# Side-chain changes in a nanobody designed against a PadR family regulator

The target is a PadR family transcriptional regulator from Chloroflexota, possibly a single domain of the full protein. The site combines a patch near the N-terminus, nearby strand and helix residues, and an acidic stretch later in the chain.

Target sequence: MSLEHAILGFLNYEPMTGYELKKMIDVSINHFWPAVQSQIYKTLFRMEADGWLSVETISQETRPPRKVYTITLKGQNEFLGWLETPQPHSETRIAWLIQLFFAGQMTDEKILTNLRTLLAGYQQRLQAFTEIPDDNREKMKEDDPRDQFFWMLTADFGVAQTIGQVQWLTKVIHAIENHNYTLPTLGKFSK

Starting nanobody (VHH): QVQLVESVGGLVQPGDSLRLSCAASGPTRRFYVMAWFRQVPGKEREFVSHIWRNGVTNYADSVEGRFTISRDSAKRTVYLQMNTLAPEDTAAYYCAAASRPGGVGSLEDRYDSWGQGTLVTVSS

This is the structural model for those sequences.
């Protein structure tokens, strides 16, 4: 599972709490590997049991105890071995495409309501890529430029993908608004 | 090129305290972890304490509760506050830093920059 390897990747830089790991995931990989806090803590528990992490519980007088996770040699070997292993092409499951496939059974008004809602969502996603907090930007400038390059490549992939989705939906909506149901050649709405 | 410069150590009595500092200079903009090691002549260098970029600290069992590692706000100077010193603490103390990820923080291999060392002597 890739969540374990993402966690190992972050911990290979420094020990972290589950809260810090959630924070790092939210600002970096969440757009292609979403993980909620309960999933992260469940995964950390399993990784400790497998010997990939060690944990230290730090008691606090006025706050709940905090757990700090540290990568072990076993965890580091697992992570580095995984980085060298080619990953298969991902499978996709997109429910709104099933809706679109059968949209001939819907009125144009209902189709357009759904597609416009979807477009607005992707537009918000695109805007979110441009709203990186200042603290993260300053911390990022202090890191290795080569590391920064690879981190930004995954964000750039997300931007490129989201732009394509926005452009495609805009053209499809326009065609439906104009009652243009001419059978498209493949690629018509990608250009 | 990173340079680590330890403060002057000293000769102290059992039960005394001493504070070491280590200042980093050079082009490196970050350290993932900074550490103190020590070496008694004729023995291997051993881990004393480290502090990670996010403030997480660890200590060798032999010094836990007596020594405290800390750093300045710029994270380029690390300190070792040594309390309740005993003759067993007599050693050359070395500052170390790591500018790359990976490795175990208690092992020498983690660190890519080292100071020249400073002698601390606790009279017997």
């Amino acid at each position: 599972m890739s969540l374990e390897h993402a966690i190992l990747g972050f911990l290979n830089y420094e020990p972290m709490t589950g809260y810090e790991l959630k924070k790092m995931i939210d600002v970096s990989i969440n757009h292609f590997w979403p993980a909620v806090q309960s999933q992260i803590y469940k995964t950390l528990f399993r990784m400790e049991a497998d010997g990939w992490l060690s944990v230290e519980t730090i008691s606090q007088e006025t706050r709940p105890p905090r757990k700090v996770y540290t990568i072990t040699l076993k965890g580091q070997n697992e992570f580095l071995g995984w980085l060298e292993t080619p990953q298969p092409h991902s499978e996709t499951r997109i429910a709104w495409l099933i809706q679109l496939f059968f949209a001939g059974q819907m009125t144009d008004e209902k189709i357009l309501t759904n597609l416009r809602t979807l477009l607005a969502g992707y537009q918000q996603r695109l805007q979110a890529f441009t709203e990186i907090p200042d603290d993260n930007r300053e911390k990022m400038k202090e890191d290795d430029p080569r590391d920064q390059f690879f981190w930004m490549l995954t964000a750039d992939f997300g931007v490129a993908q989201t732009i394509g989705q926005v452009q495609w939906l805009t053209k499809v909506i326009h065609a439906i608004e104009n009652h243009n149901y001419t059978l498209p050649t493949l690629g018509k709405f990608s250009k | 090129q990173v340079q680590l410069v330890e403060s002057v150590g000293g000769l102290v009595q059992p039960g005394d305290s001493l504070r070491l500092s280590c200042a980093a200079s050079g082009p490196t903009r970050r350290f993932y972890v900074m550490a103190w090691f020590r070496q008694v002549p004729g023995k291997e260098r051993e881990f004393v304490s480290h502090i990670w970029r996010n403030g997480v600290t660890n200590y060798a069992d032999s010094v836990e509760g007596r020594f405290t590692i800390s750093r300045d706000s710029a994270k380029r100077t690390v300190y070792l506050q040594m309390n309740t010193l005993a003759p067993e603490d007599t050693a050359a103390y070395y500052c170390a830093a790591a500018s790359r990820p990976g490795g175990v923080g208690s092992l020498e291999d983690r660190y890519d920059s080292w100071g020249q060392g400073t002698l601390v002597t606790v009279s017997s």

All structures and binding outcomes here are computational predictions, not measurements. Numbering runs sequentially along each chain and follows no antibody scheme. Mutations are always in the binder, and each trial is compared with the best design so far.

## CDR1 and the surface around target Tyr13

Trial 1 changes tyrosine 32 to valine in CDR1, where the ring packs against the target's Tyr13. This is expected to hurt binding severely. No reliable pose emerges, probably because the short valine cannot replace the broad aromatic contact.

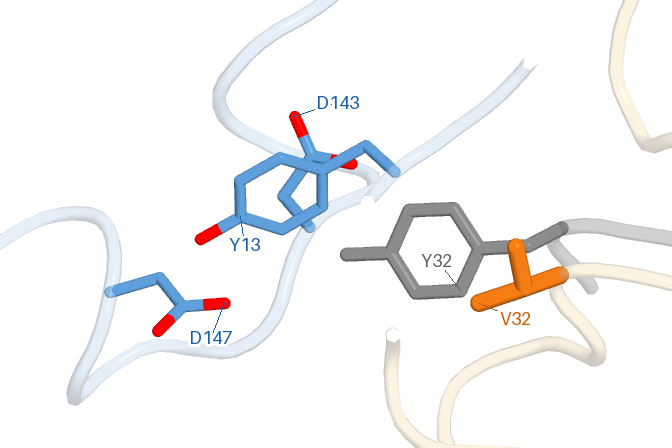
Tyrosine 32 to valine near target Tyr13, Asp143 and Asp147, with the old side chain in gray, the new one in orange and target residues in blue. Throughout, dashed lines are the polar contacts of just the one model drawn; the description keeps to bonds found in a majority of the models.

Trial 2 combines arginine 30 to asparagine, threonine 57 to arginine and proline 101 to methionine. Arg30 lies against the target's Glu142 and Asp143 and hydrogen-bonds to the Glu142 backbone. Thr57, in CDR2, has no stable partner, and Pro101, in CDR3, rests on target Tyr13. The set is expected to hurt greatly. Again the pose is unresolved, and no single mutation can be blamed.

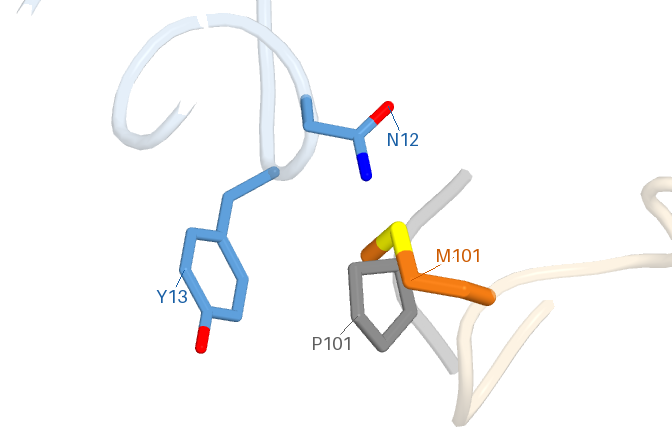
Proline 101 to methionine near target Asn12 and Tyr13, with the variant laid onto the earlier design's pose.

Trial 3 changes tyrosine 32 to tryptophan, replacing the ring that meets target Tyr13. The mutation is expected to help and is carried forward. The larger indole covers both Tyr13 and Glu14 of the target, which may explain the gain. Binder Arg110 also acquires a hydrogen bond to the Tyr13 backbone, although some CDR2 contacts are lost.

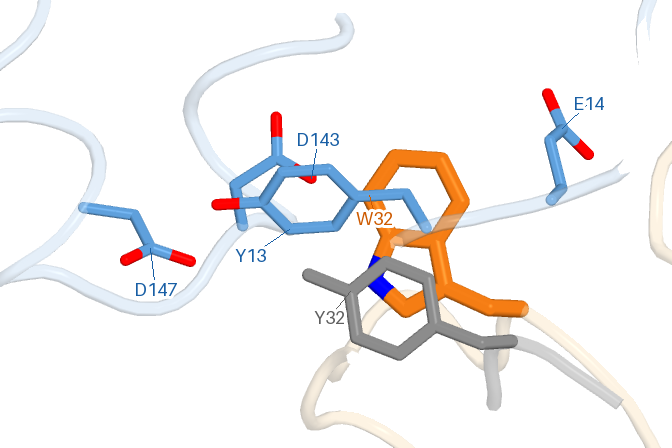
Tyrosine 32 to tryptophan, with target Tyr13, Glu14, Asp143 and Asp147.

## The edges of the site

Trial 4 pairs valine 56 to isoleucine in CDR2 with valine 104 to isoleucine in CDR3. Val56 packs against the target's Val68, while Val104 only grazes its Gln76. Together they are expected to help, and both are kept. Ile56 reaches target Pro15 as well as Val68, and Ile104 brushes Ile71, Thr72, Leu73 and Gln76. Slightly longer nonpolar side chains plausibly fill these edges better, but their contributions cannot be separated.

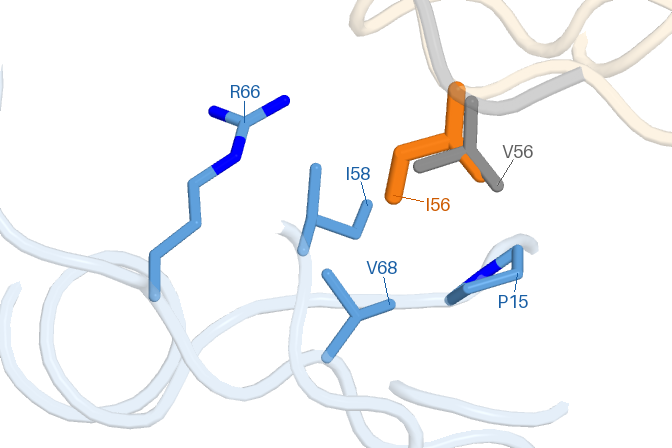
Valine 56 to isoleucine, with target Pro15, Ile58, Arg66 and Val68.

Trial 5 changes arginine 29 to leucine, at a CDR1 position that leans on the target's Asp144. Predicted binding is about the same, and the mutation is not adopted. Leu29 only skims target Glu142. The salt bridge to target Asp143 passes from binder Arg30 to Arg53, an exchange that may offset the losses.

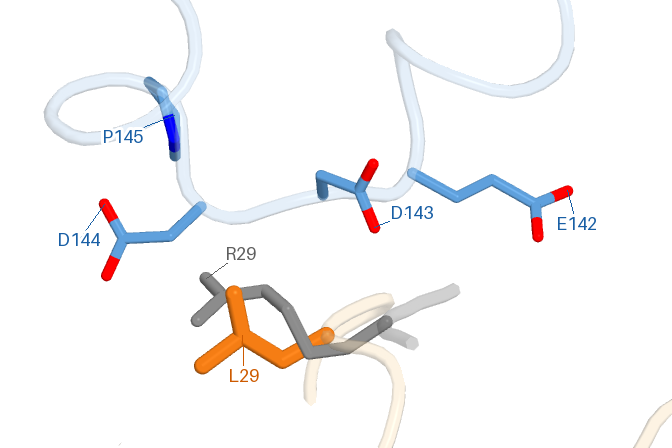
Arginine 29 to leucine beside target residues Glu142 to Pro145.

Trial 6 introduces threonine 28 to proline and asparagine 58 to aspartate. Thr28 packs against the target's Glu142, and Asn58 lightly touches its Glu56. The pair is expected to hurt. Pro28 keeps only a faint contact, Asp58 has no steady one, and binder Arg100 loses its salt bridge to target Asp147. A stiffer CDR1 or a negative charge near Glu56 could each be responsible.

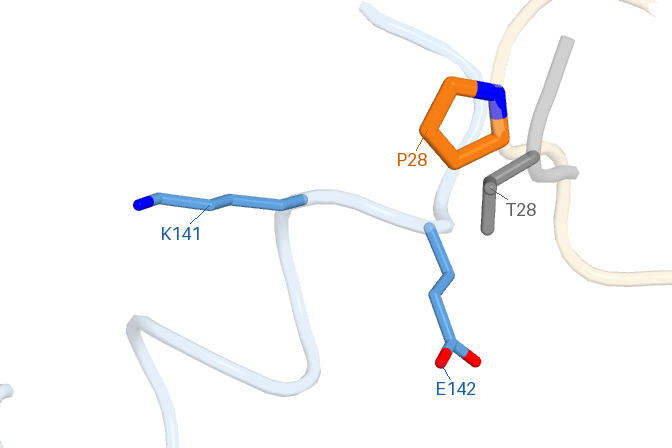
Threonine 28 to proline, with target Lys141 and Glu142.

## CDR3 and its neighbours

Trial 7 changes arginine 100 to glutamine. The arginine forms salt bridges with the target's Asp144 and Asp147. Its replacement is expected to hurt binding badly. Gln100 hardly reaches Asp144, and binder Pro101 loses its packing on target Asn12. A shorter, neutral side chain apparently cannot hold CDR3 against this acidic surface.

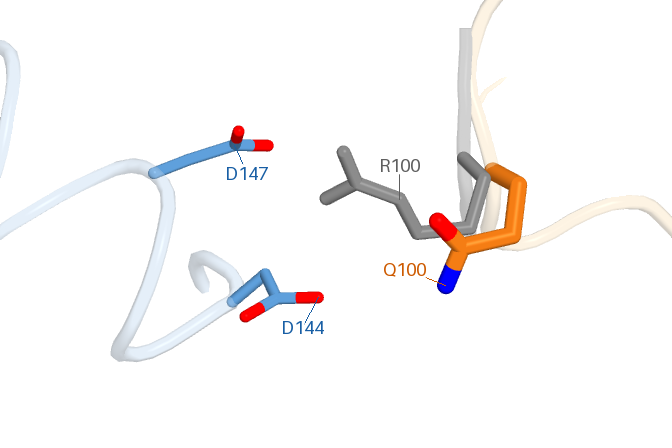
Arginine 100 to glutamine, with target Asp144 and Asp147.

Trial 8 combines proline 101 to valine with arginine 110 to tyrosine. Pro101 packs on the target's Asn12 and Tyr13, and Arg110 hydrogen-bonds to the Tyr13 backbone. This combination is expected to hurt substantially. Val101 keeps the same partners, but Tyr110 makes no lasting contact and binder Arg30 lets go of target Lys139 and Glu142. Either mutation might disturb how the loops sit.

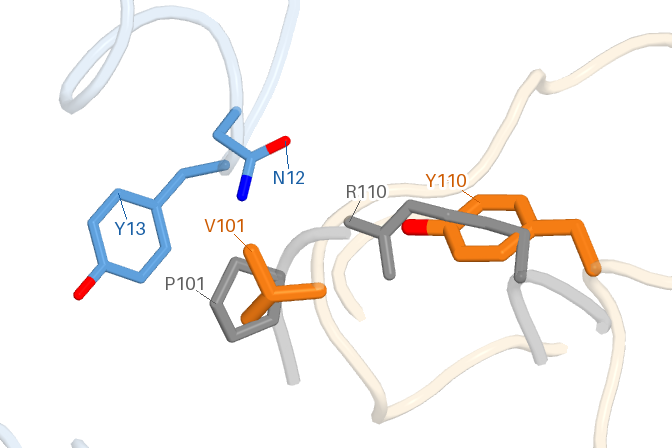
Proline 101 to valine and arginine 110 to tyrosine, with target Asn12 and Tyr13.

Trial 9 makes three mutations: tryptophan 32 to tyrosine, proline 101 to glycine and glycine 105 to alanine. Trp32 covers the target's Tyr13 and Glu14, Pro101 rests on its Asn12 and Tyr13, and Gly105 has no steady contact. The trio is expected to help and becomes the best design so far. Tyr32 keeps both partners, Gly101 touches only lightly, and Ala105 stays clear of the target. Binder Gly102 and Gly103 gain backbone-to-backbone hydrogen bonds with target Tyr13 and Asn12, respectively. Glycine at 101 may let the loop settle into this arrangement, though the trial isolates none of the three.

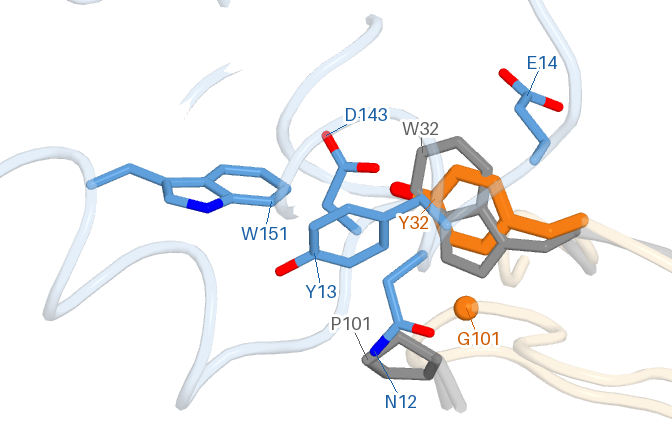
Tryptophan 32 to tyrosine and proline 101 to glycine, with target Asn12, Tyr13, Glu14, Asp143 and Trp151.

Trial 10 changes tyrosine 32 to methionine, glycine 102 to arginine and isoleucine 104 to methionine. On the target, Tyr32 meets Tyr13 and Glu14, Gly102 bonds to the Tyr13 backbone, and Ile104 now packs on Ile71, Thr72, Leu73 and Gln76. The expected effect is to hurt binding markedly. Met32 retains its partners, but the backbone of Arg102 bonds to target Asn12 and Gln76 instead, and Met104 packs only on Thr72. CDR1 also loses contacts with target Lys139 and Glu142, so the damage may be spread across both loops.

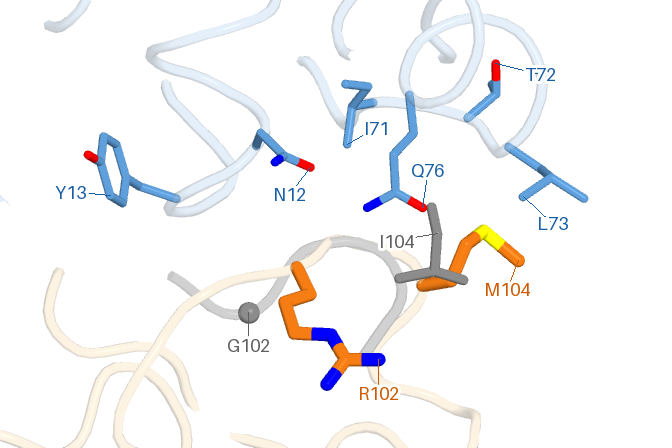
Isoleucine 104 to methionine and glycine 102 to arginine, with target Asn12, Tyr13, Ile71, Thr72, Leu73 and Gln76.

## The acidic stretch around target Asp144

Trial 11 changes arginine 29 to histidine. In the best design so far, this arginine forms a salt bridge with the target's Asp144. The mutation is expected to hurt. His29 merely brushes target Glu142, while binder Thr28 and Arg30 lose packing on Glu142 and Asp143, respectively. Leucine was tolerated here when Arg29 only packed against Asp144, so the arginine may matter more once the salt bridge forms.

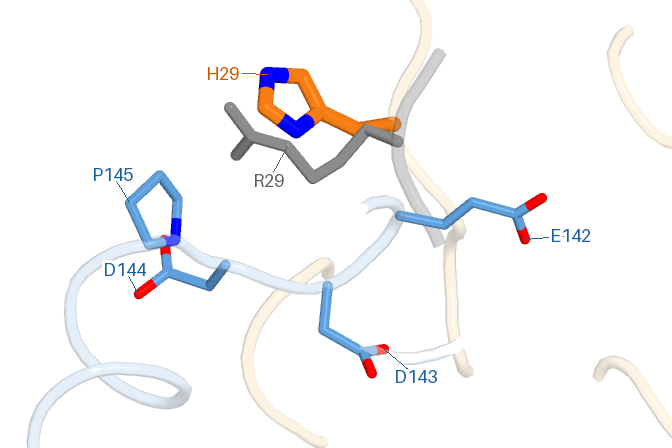
Arginine 29 to histidine beside target residues Glu142 to Pro145.

Trial 12 combines threonine 28 to asparagine, arginine 29 to serine and serine 99 to histidine. Thr28 packs on target Glu142, Arg29 pairs with Asp144, and Ser99 in CDR3 grazes Asp144 and Asp147. These mutations are expected to hurt heavily. Asn28 and His99 make only glancing contacts, Ser29 makes no steady one, and binder Arg30 loses its backbone bond to Glu142. A looser overall hold on the acidic stretch is the likely cause.

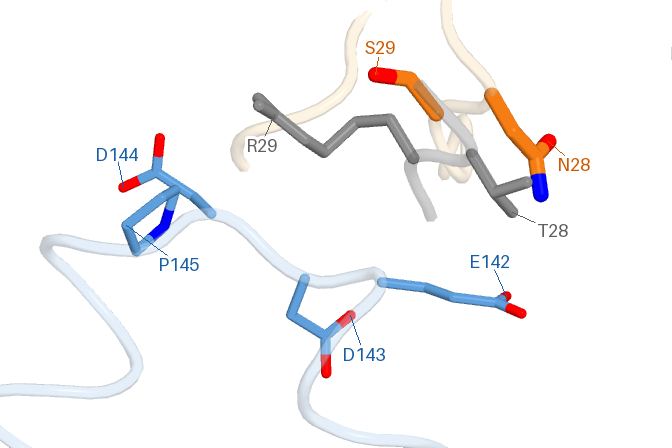
Threonine 28 to asparagine and arginine 29 to serine beside target residues Glu142 to Pro145.

## The CDR3 tip and CDR1

Trial 13 changes isoleucine 104 to threonine, where the isoleucine lies across the target's Ile71, Thr72, Leu73 and Gln76. This is expected to make little difference, and isoleucine stays. Thr104 only grazes Gln76, but the backbones of binder Gly102 and Gly103 switch to bonding with target Asn12 and Gln76, and binder Arg100 gains a salt bridge to Asp144. These polar contacts may compensate for the lost packing.

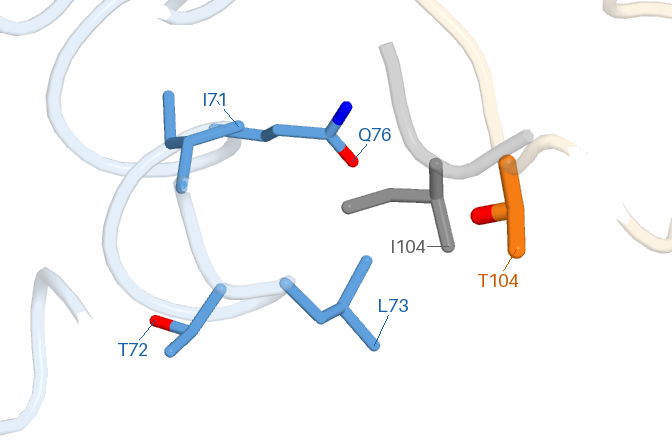
Isoleucine 104 to threonine, with target Ile71, Thr72, Leu73 and Gln76.

Trial 14 pairs arginine 29 to alanine with tyrosine 32 to valine. Arg29 bridges to target Asp144, and Tyr32 packs on Tyr13 and Glu14. The pair is expected to hurt severely. No dependable pose is found, as with valine 32 alone in trial 1, so that mutation may be sufficient to explain the result.

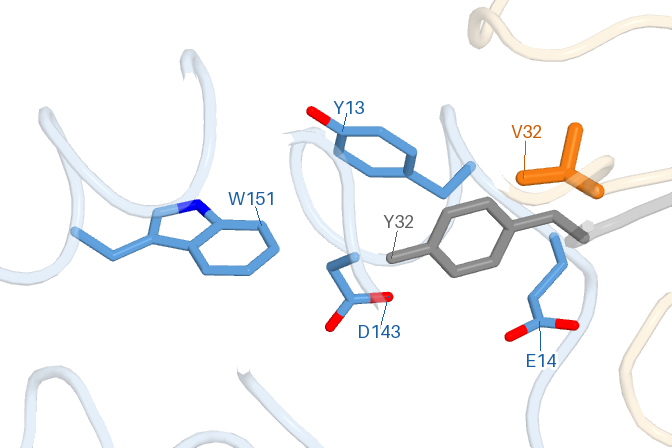
Tyrosine 32 to valine, with target Tyr13, Glu14, Asp143 and Trp151.

Trial 15 changes glycine 101 to isoleucine, at a position in light contact with the target's Asn12 and Tyr13. It is expected to hurt a great deal. Ile101 packs against Tyr13, but the pose shifts and CDR1 loses contacts with target Lys139 and Glu142. The branched side chain probably makes room for itself by displacing the binder, consistent with the poor showing of the variants carrying methionine or valine here.

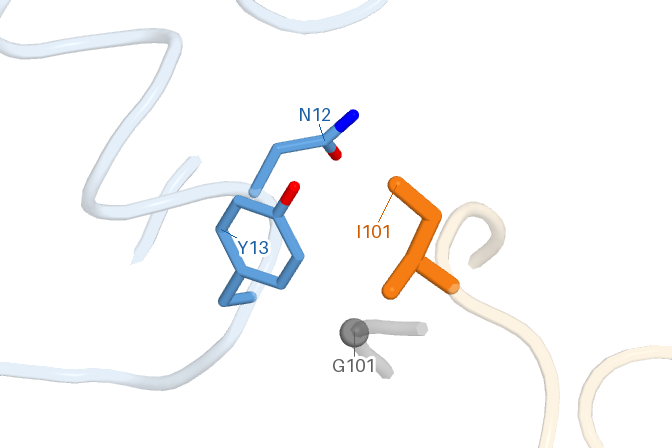
Glycine 101 to isoleucine, with target Asn12 and Tyr13.

Trial 16 changes glycine 103 to tryptophan. The glycine's backbone hydrogen-bonds to that of the target's Asn12. This mutation is expected to hurt. Trp103 finds no steady partner, binder Gly102 trades its bond with target Tyr13 for bonds to Asn12, and binder Ile104 loses target Ile71. The bulky ring seems to rearrange the loop without adding useful packing.

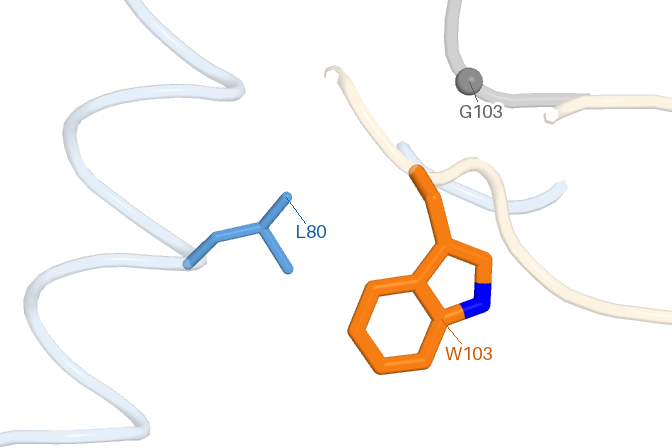
Glycine 103 to tryptophan near target Leu80, with the old binder laid onto the new pose.

## The resulting interface

The best design overall comes from trial 9. It differs from the start by Ile56, Gly101, Ile104 and Ala105, with position 32 back at tyrosine. Its interface is modelled with confidence, and it is predicted to bind far better than the starting nanobody.

Final sequence: QVQLVESVGGLVQPGDSLRLSCAASGPTRRFYVMAWFRQVPGKEREFVSHIWRNGITNYADSVEGRFTISRDSAKRTVYLQMNTLAPEDTAAYYCAAASRGGGIASLEDRYDSWGQGTLVTVSS

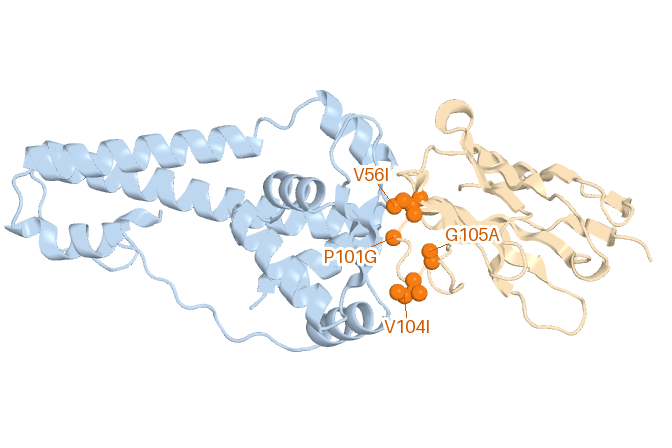
The whole final complex, with the target in pale blue, the binder in pale orange and side chains that differ from the start as orange spheres.

The predictions favor an aromatic ring, tyrosine or tryptophan, at binder position 32 against the target's Tyr13 and Glu14. They also favor positive charge facing the acidic stretch. The evidence is clearest for binder Arg100 near target Asp144 and Asp147, while the value of Arg29 appears to depend on context. Binder Arg30 holds target Lys139, Glu142 and Asp143, though it is never mutated alone. In CDR2, the untested Trp52 and Arg53 engage target Glu14, with Trp52 also covering Pro15.

At the CDR3 tip, the favored design has glycines at 101 to 103, letting its backbone bond to the target's Asn12 and Tyr13. Isoleucine suits position 56 against target Ile58 and Val68, and position 104 against the patch around Leu73, where threonine does about as well. The predictions argue against valine at 32, a neutral replacement for Arg100, and large side chains at 101 or 103.